# An antibody Fv against a DUF4287 domain-containing protein

The target was a DUF4287 domain-containing protein from an unclassified Sphingopyxis.

Target sequence: MMSFQAYLNNVEAKTGKSADELKAIAIDAGLADATGLAPGVKPGAVIDWLKRDFDLGHGHAMSIVAYIKGKRS

Starting Fv, numbered sequentially along each chain: VH: QVQLKQSGAELVRPGASVKLSCKASGYTFTDYFHNWLKKRPGQGLEWIARIILYFDIIYYNENFKDKATLTAEKSSSNVYMQLSSLTSEDSAVYFCAREEYIENRNLYRGMDVWGTGTTVTVSS VL: DIVMTQSQKFMSTSGGDRVSITCKTSQNIKNSLAWFQQKPGQSPKLLIYSASIRHTGVSDRFTGSGSGTEFIFTISYAQSEDLADYFCHQHTVTRLTFGAGTKLELK

Computed backbone of the complex, before any changes:
């Protein structure tokens, strides 16, 4: 298992977007808010969205969901 | 040495709840994903839910969101699944399985280690 | 849901023959497909992952092929210990799905 920071660094390298930028895009899409996933939004749906629209692997998509939920380390 | 040990068979009445356990040994528990699955005779496996302890993420098959609740105890390397409001449709063998995906090598290895299953029988 | 279709519910063998089991998917899943074996009263056993890669310790009599929406699992010469249910599984999306299985029986 990579460190959490390594996951986030790889995501930025793959997508050209930081975790903060991806969280902002998720908020604009109605998938998240400042405190986590938006009410009624399921983690699997956000994972699938990240894999589909940002070409992320499964673990990297999960790292962004964790970031949105407040994980920093 | 690597194994998942599941709790024993359950005979329960309709409307009750049951909590099934799955204890991991021989590997670093938090490095793997853990799934719960349902098998009824004459039917294919149904995936219920996945827990990813490293990320503190749990997600469910929509068909089981009101039936199953996953929890884990990292200190004892246990994953639990509670099934609520039991009916005869919940009578099945329930499996836990670990799943490996090595992201930095882009290598998926699948559900390579399974528990022996826990039979739940719901009878009136 | 990604539907996994195994059109053969049963297959028969006299022993020593080549057996092939097909799995079709309702969507392109690239190579995100696994094959499992399950014998009565036992838990599933992973045989093939990533469509064609044998799991550690699996006999080279078992092979997987295909990509996209059509996949084939082959036993090069069937033995009595191969009598079991065989099912495919996709992991391209978070909602995991399985084929209903193909039961290999003695003729």
């Amino acid at each position: 298992m990579m460190s959490f920071q390594a996951y986030l660094n790889n995501v930025e390298a793959k997508t050209g977007k930081s975790a903060d930028e991806l969280k902002a895009i998720a908020i604009d899409a109605g998938l998240a808010d400042a405190t986590g996933l938006a009410p009624g939004v399921k983690p699997g749906a956000v994972i699938d969205w990240l894999k589909r629209d940002f070409d992320l692997g499964h673990g990297h998509a999960m790292s962004i969901v964790a970031y949105i939920k407040g994980k920093r380390s | 040495q690597v194994q998942l040990k599941q709790s024993g068979a359950e005979l329960v009445r309709p409307g009750a709840s049951v909590k099934l356990s799955c204890k991991a040994s021989g590997y670093t528990f938090t490095d793997y994903f853990h799934n719960w699955l349902k098998k009824r005779p004459g039917q294919g496996l149904e995936w219920i839910a996945r827990i990813i302890l490293y990320f503190d993420i749990i997600y469910y098959n929509e068909n089981f969101k009101d039936k199953a609740t996953l929890t884990a105890e990292k200190s004892s390397s246990n994953v639990y699944m509670q099934l609520s409001s039991l009916t005869s449709e919940d009578s099945a063998v329930y499996f836990c399985a670990r799943e490996e995906y090595i992201e930095n090598r882009n290598l998926y290895r699948g559900m390579d280690v399974w528990g022996t299953g826990t039979t739940v029988t719901v009878s009136s | 849901d990604i539907v996994m279709t195994q059109s053969q519910k049963f297959m028969s063998t006299s022993g020593g023959d080549r057996v092939s089991i097909t799995c079709k998917t309702s969507q392109n899943i690239k190579n995100s497909l696994a094959w499992f074996q399950q014998k009565p009263g036992q838990s599933p056993k992973l045989l093939i992952y990533s469509a064609s890669i044998r799991h550690t310790g699996v006999s080279d009599r078992f092979t997987g092929s295909g990509s996209g929406t059509e996949f084939i699992f082959t036993i090069s010469y069937a033995q009595s210990e191969d009598l079991a249910d065989y099912f495919c599984h996709q992991h391209t999306v978070t909602r995991l799905t399985f084929g209903a299985g193909t039961k290999l029986e003695l003729k």

All structures and binding effects described here were predicted from computer-built interfaces, and none was measured.

## The heavy-chain loops and the target's N-terminus

The first mutant, heavy-chain I58Y with E103D, was expected to weaken the complex. Heavy-chain position 58, in CDR-H2, only grazed target P43 with either side chain. In CDR-H3, E103 had rested against target M2 and Y7, whereas the shorter aspartate hydrogen-bonded to Y7 and no longer reached M2. That lost reach may have mattered. The starting design remained the template, the best design so far and the basis for further swaps.

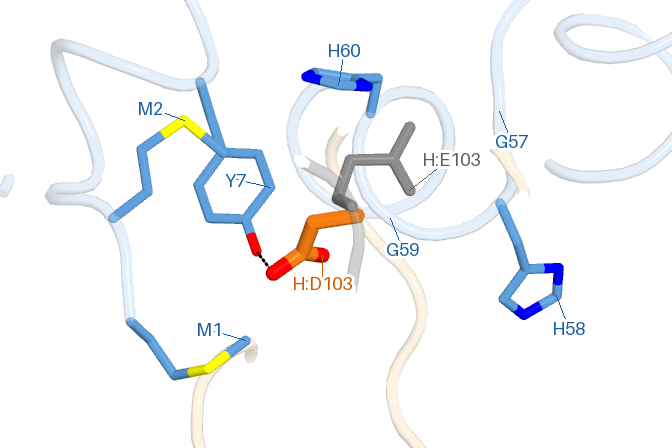
Heavy-chain E103D near target M2, Y7 and H58, with the old side chain gray, the new one orange and target residues blue. Throughout, dashed lines are the polar contacts of just the one model drawn; only those that persist from model to model count as bonds in the text.

With heavy-chain Y54Q and F55M, the binder was predicted to hold the target far less firmly. In the template's CDR-H2, Y54 lay against target M1 and Y7 and hydrogen-bonded to the backbone of M2 and F4. Its neighbor F55 sat among target F4, Y7, M62, S63, A66 and K71. The mutant could not be placed reliably, which suggested that flexible chains were poor substitutes for this pair of rings.

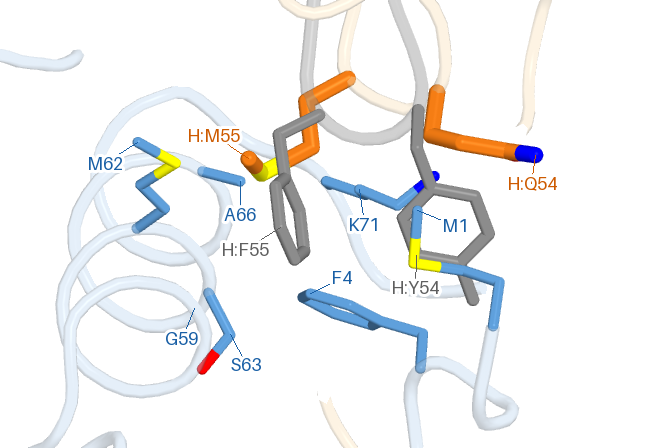
Heavy-chain Y54Q and F55M, laid onto the template's pose, near target M1, F4, M62 and A66.

For heavy-chain Y54P, I58V and Y101F, the computed verdict was strongly detrimental. No dependable pose emerged. Two swaps were conservative, at peripheral I58 and at Y101, which had touched target H58 from CDR-H3. Proline was the likeliest cause, since it removed the ring at position 54 and restricted the loop's backbone.

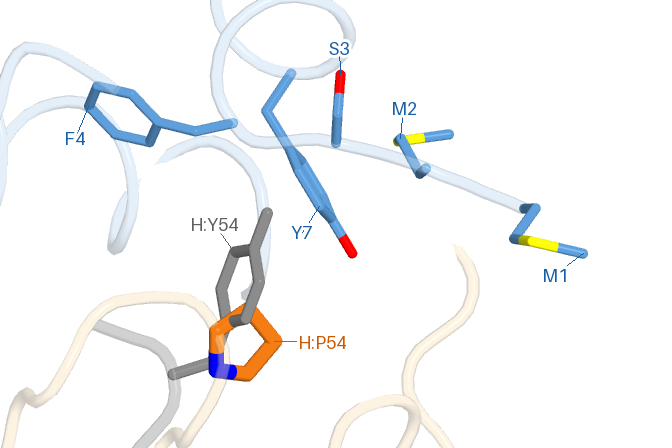
Heavy-chain Y54P beside target M1, M2, S3, F4 and Y7.

## The aromatic residues around target M62

Heavy-chain T30S with Y59F was expected to leave the complex about unchanged. T30, in CDR-H1, had only brushed target M1. In CDR-H2, F59 still met target I47 and M62 but gave up the tyrosine's contact with G44 and hydrogen bond to H58. Heavy-chain R50 also lost its bond to that histidine, so neither bond appeared essential. The swaps were not retained.

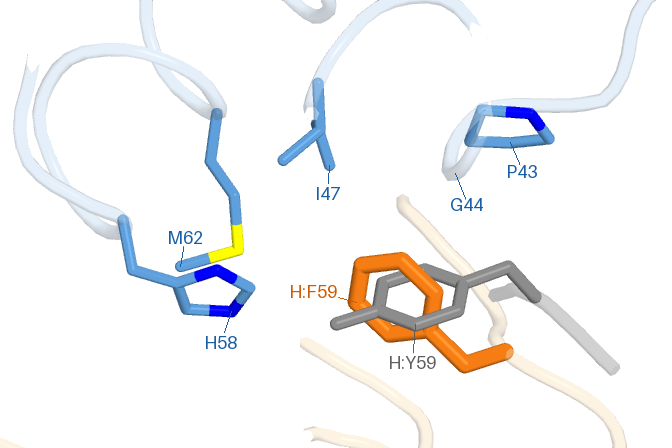
Heavy-chain Y59F among target P43, G44, I47, H58 and M62.

With heavy-chain F55K and E103N, the modelled hold on the target was much looser. The mutant had no trustworthy pose from which to read new contacts. Lysine would have brought a charge into the largely nonpolar pocket that housed F55, a plausible penalty, while asparagine shortened the side chain that had reached target M2 and Y7.

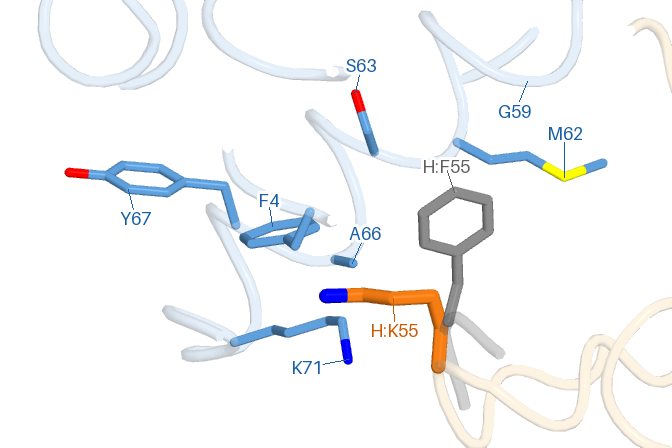
Heavy-chain F55K, superimposed on the template's pose, with target F4, M62, S63, A66 and K71.

The combination of heavy-chain Y54S, F55L and Y59N was predicted to be highly detrimental. It stripped CDR-H2 of three rings that had covered the target from M1 across M62 to I47. The smaller replacements probably could not fill that surface, although the binding geometry was too uncertain to show which loss counted most.

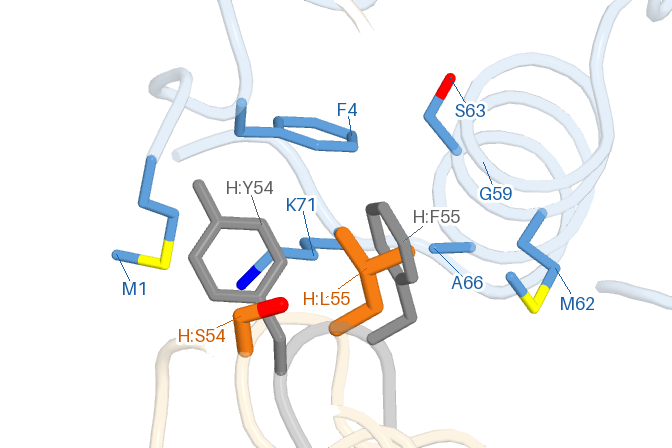
Heavy-chain Y54S and F55L near target M1, F4, M62 and A66.

Heavy-chain F33T with E103H was expected to weaken the complex greatly. F33, in CDR-H1, had leaned on target H58 and M62, and threonine made no lasting contact. Heavy-chain H103 touched target M1 in place of M2 and Y7, and the bond from heavy-chain R50 to target H58 disappeared. Packing had thinned at two sites, and either could have been responsible.

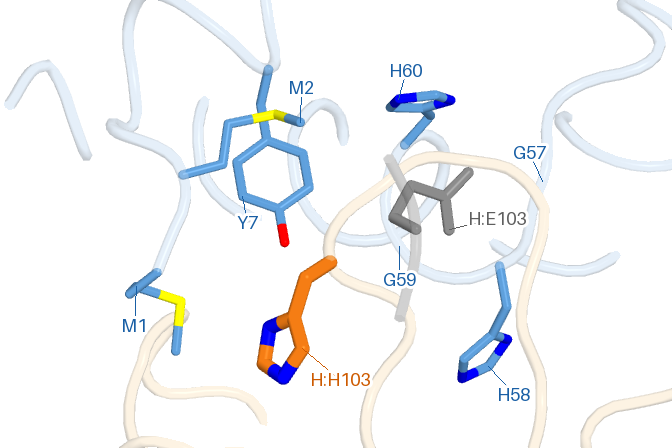
Heavy-chain E103H with target M1, M2, Y7 and G57 through H60.

With heavy-chain F55I and E103N, the binder's predicted grip was far weaker, and its placement was unresolved. Isoleucine preserved the nonpolar character of position 55, but its branched shape may have fitted poorly beside target F4 and Y7. Because E103N also accompanied the earlier lysine swap, its share of either loss remained unknown.

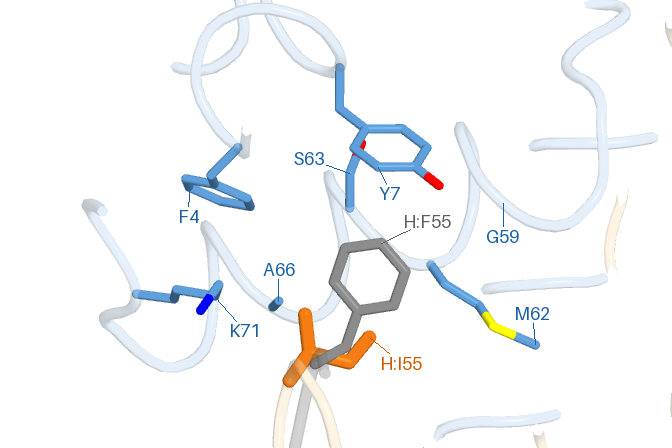
Heavy-chain F55I, laid onto the template's pose, among target F4, Y7, M62 and A66.

## CDR-H1, CDR-H3 and the flanks of the pocket

For heavy-chain F29I, I52V and N106D, the computed verdict was beneficial. Position 29 in CDR-H1 stayed clear of the target, and V52 in CDR-H2 kept the isoleucine's contact with target M62. In CDR-H3, the previously unengaged position 106 formed a salt bridge with target K14, while heavy-chain F55 gained a contact with target G59. The charge pair offered a plausible explanation, though no swap was tested alone. All three entered the template.

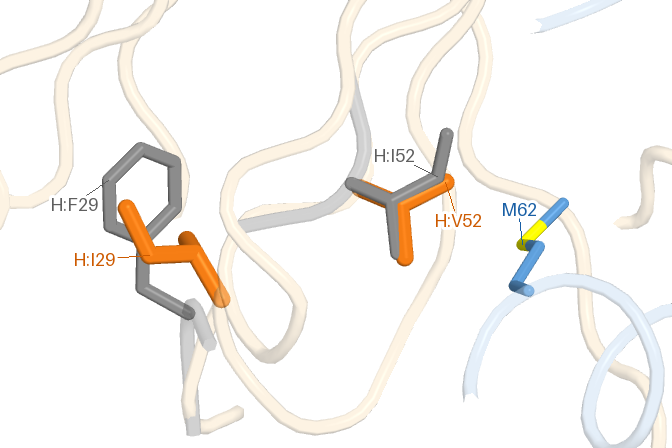
Heavy-chain I52V and F29I, shown with target M62.

Heavy-chain F33L with N104K was expected to strengthen the complex. The swapped residues' contacts did not explain this: L33 only skimmed target M1 and M62, where F33 had packed in this template, and K104 lost the asparagine's faint contact with target M2. CDR-H3 may have settled more favorably, since heavy-chain E103 and D106 gained hydrogen bonds to the backbone of target M2 and G57, respectively. Both swaps were carried forward.

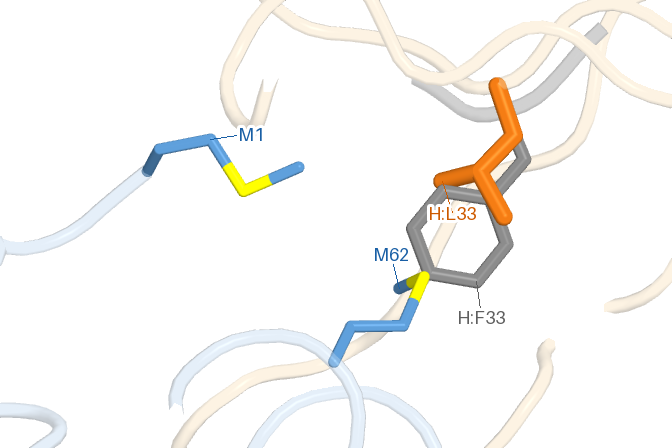
Heavy-chain F33L beside target M1 and M62.

With heavy-chain L33F and D106V, the binder was modelled as holding the target much less firmly. The restored phenylalanine lay against target H58 and M62. D106 had hydrogen-bonded to the backbone of target G57 and H58 and touched H60, but valine, whose side chain cannot form such bonds, made no stable contact. Losing this polar attachment probably added to the cost of undoing L33.

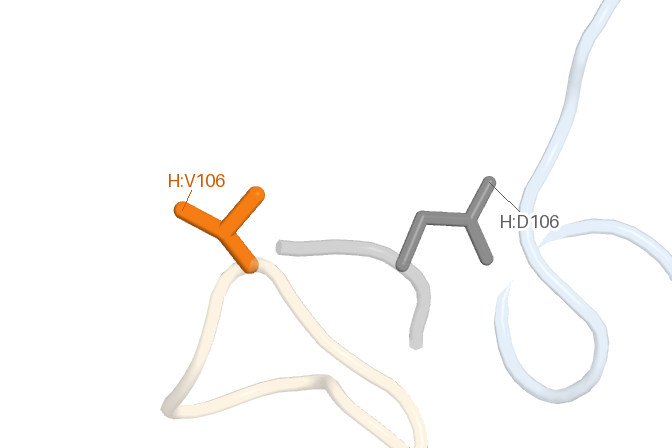
Heavy-chain D106V, with the template laid onto the mutant's pose and no target residue close enough to draw.

The heavy-chain F55R and Y101S mutant was predicted to be severely impaired. It yielded no credible pose. Arginine, like lysine, would have placed a charge beside target F4 and M62, while serine removed a ring that had been resting on target G59. The result fitted a preference for phenylalanine in the pocket without isolating it.

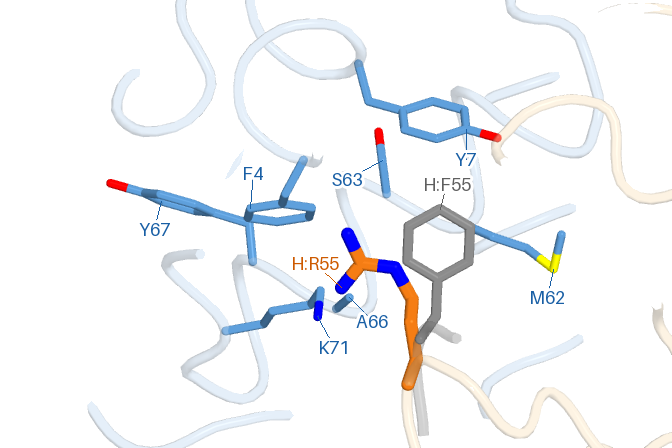
Heavy-chain F55R, superimposed on the template's pose, among target F4, Y7, M62, A66 and K71.

Heavy-chain F55L, D106Q and Y108L together were expected to weaken the complex sharply. Leucine stayed in the pocket at position 55 but fell short of target Y7. In CDR-H3, Q106 lost the aspartate's bonds to the target backbone, and L108 lost the tyrosine's packing against target H58. New contacts elsewhere, including heavy-chain I57 with target A66, apparently did not compensate.

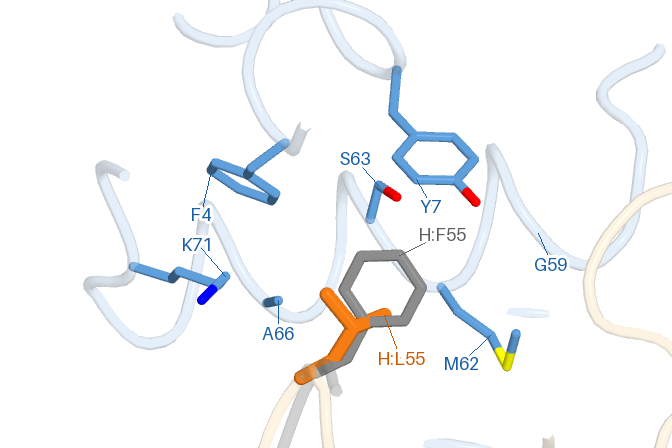
Heavy-chain F55L among target F4, Y7, M62, S63, A66 and K71.

## The edges of CDR-H2 and CDR-L3

With heavy-chain Y54F and light-chain V93K, the binder was predicted to hold the target more firmly. Heavy-chain F54 lost the tyrosine's hydrogen bonds but lay along target S3 and F4 as well as M1 and Y7, suggesting that the ring mattered more than the hydroxyl. Light-chain K93, in CDR-L3, only grazed target D48 and K51, as valine had, although an electrostatic contribution remained possible. Both swaps joined the template.

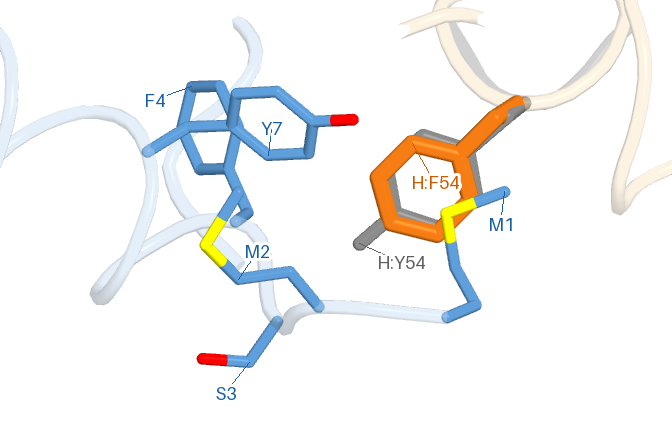
Heavy-chain Y54F alongside target M1, M2, S3, F4 and Y7.

## Target H58 and the neighboring helices

For heavy-chain D56L, Y59F and E99R, the computed verdict was strongly detrimental. L56 kept its backbone hydrogen bond to target K69, and F59 kept the tyrosine's packing. In CDR-H3, however, R99 lost the glutamate's contact with target H58, and the backbones of heavy-chain E100 and Y101 stopped bonding to that histidine. Since Y59F had been tolerated earlier, the charge reversal was the leading suspect, though D56L also removed a charge.

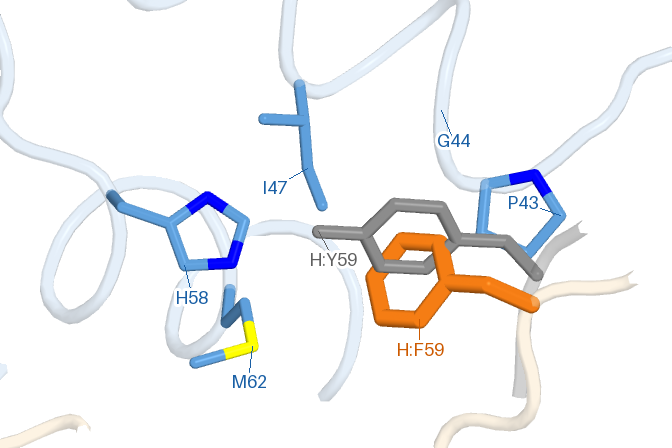
Heavy-chain Y59F near target P43, G44, I47, H58 and M62.

Heavy-chain Y59H with E100D was expected to leave the complex much weaker. Y59 had spanned target P43, G44, I47 and M62, whereas the smaller, more polar histidine reached only G44. Heavy-chain positions 100 and 101 again lost their backbone bonds to target H58. Both reduced nonpolar coverage and a shifted CDR-H3 could have contributed.

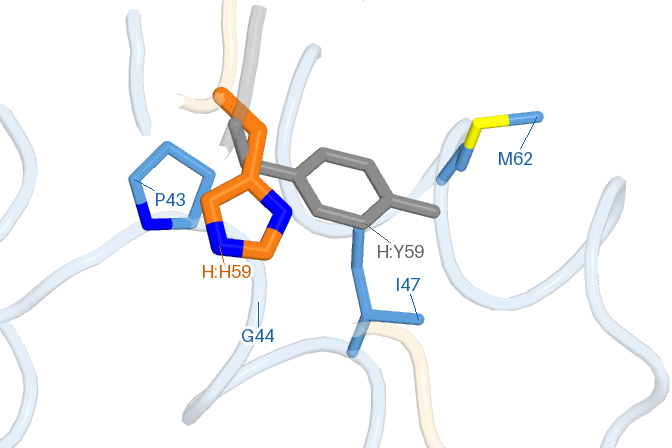
Heavy-chain Y59H facing target P43, G44, I47 and M62.

With heavy-chain V52F and Y108L, the predicted hold was far less firm. Both positions kept their target partners, M62 and H58 respectively, so the direct contacts explained little. Nearby, heavy-chain F55, I57 and Y59 lost contact with target K71, P43 and M62, respectively, while other contacts formed. The bulky ring at position 52 may have displaced its neighbors, but Y108L could not be excluded.

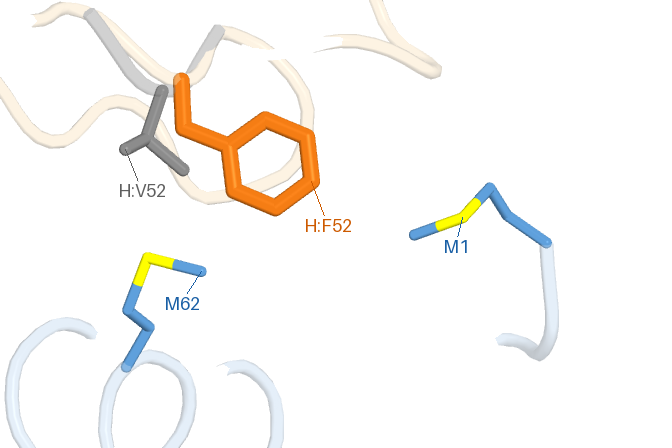
Heavy-chain V52F beside target M1 and M62.

The pairing of heavy-chain L33D and E100D was computed to be detrimental. In this template L33 packed against target H58 and M62, and aspartate traded that packing for a hydrogen bond to H58. Heavy-chain D100 again lacked the backbone bond made by E100. The new polar contact apparently did not repay these losses, and the template stood.

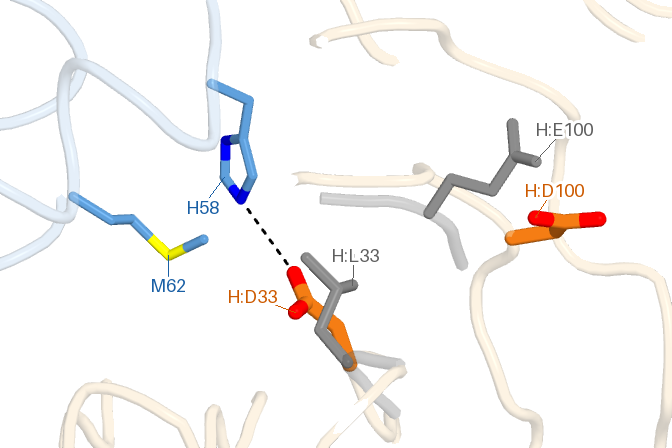
Heavy-chain L33D and E100D with target H58 and M62.

## The assembled interface

The best design was the mutant that introduced heavy-chain Y54F and light-chain V93K, having inherited heavy-chain F29I, F33L, I52V, N104K and N106D. It was predicted to bind far better than the starting Fv, with a confidently modelled interface.

Final Fv sequence: VH: QVQLKQSGAELVRPGASVKLSCKASGYTITDYLHNWLKKRPGQGLEWIARIVLFFDIIYYNENFKDKATLTAEKSSSNVYMQLSSLTSEDSAVYFCAREEYIEKRDLYRGMDVWGTGTTVTVSS VL: DIVMTQSQKFMSTSGGDRVSITCKTSQNIKNSLAWFQQKPGQSPKLLIYSASIRHTGVSDRFTGSGSGTEFIFTISYAQSEDLADYFCHQHTKTRLTFGAGTKLELK

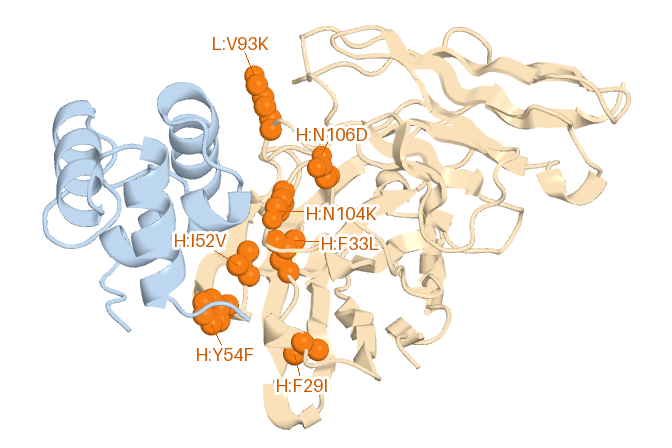
The whole final complex, with the target pale blue, the binder pale orange and side chains that differ from the start as orange spheres.

The predictions favored an aromatic core in heavy-chain CDR-H2. F55 filled the pocket lined by target F4, Y7, M62 and A66, F54 covered the target's N-terminus, and Y59 spanned target P43, G44, I47 and M62. Six-membered rings seemed to matter more than hydroxyls at positions 54 and 59. Around target M62, the preferred design used moderately sized aliphatic residues, heavy-chain L33, V52 and I57.

Polar contacts bordered this core. Heavy-chain E99, E100, Y101, E103 and Y108 gathered around target H58, with E103 also forming a salt bridge to target K51. The backbones of light-chain H91 and T92 bonded to the same lysine, and light-chain T94 bonded to target D48. Aspartate was favored at heavy-chain position 106, although it had no steady contact in the final model.

The predictions disfavored mutants with nonaromatic residues at heavy-chain 54 or 55, smaller polar ones at 33 or 59, added bulk at 52, or swaps that loosened CDR-H3 from target H58. Because every mutant combined swaps, these preferences remained inferences. Overall, the models favored keeping the CDR-H2 rings and the acidic CDR-H3 residues while making modest changes around them.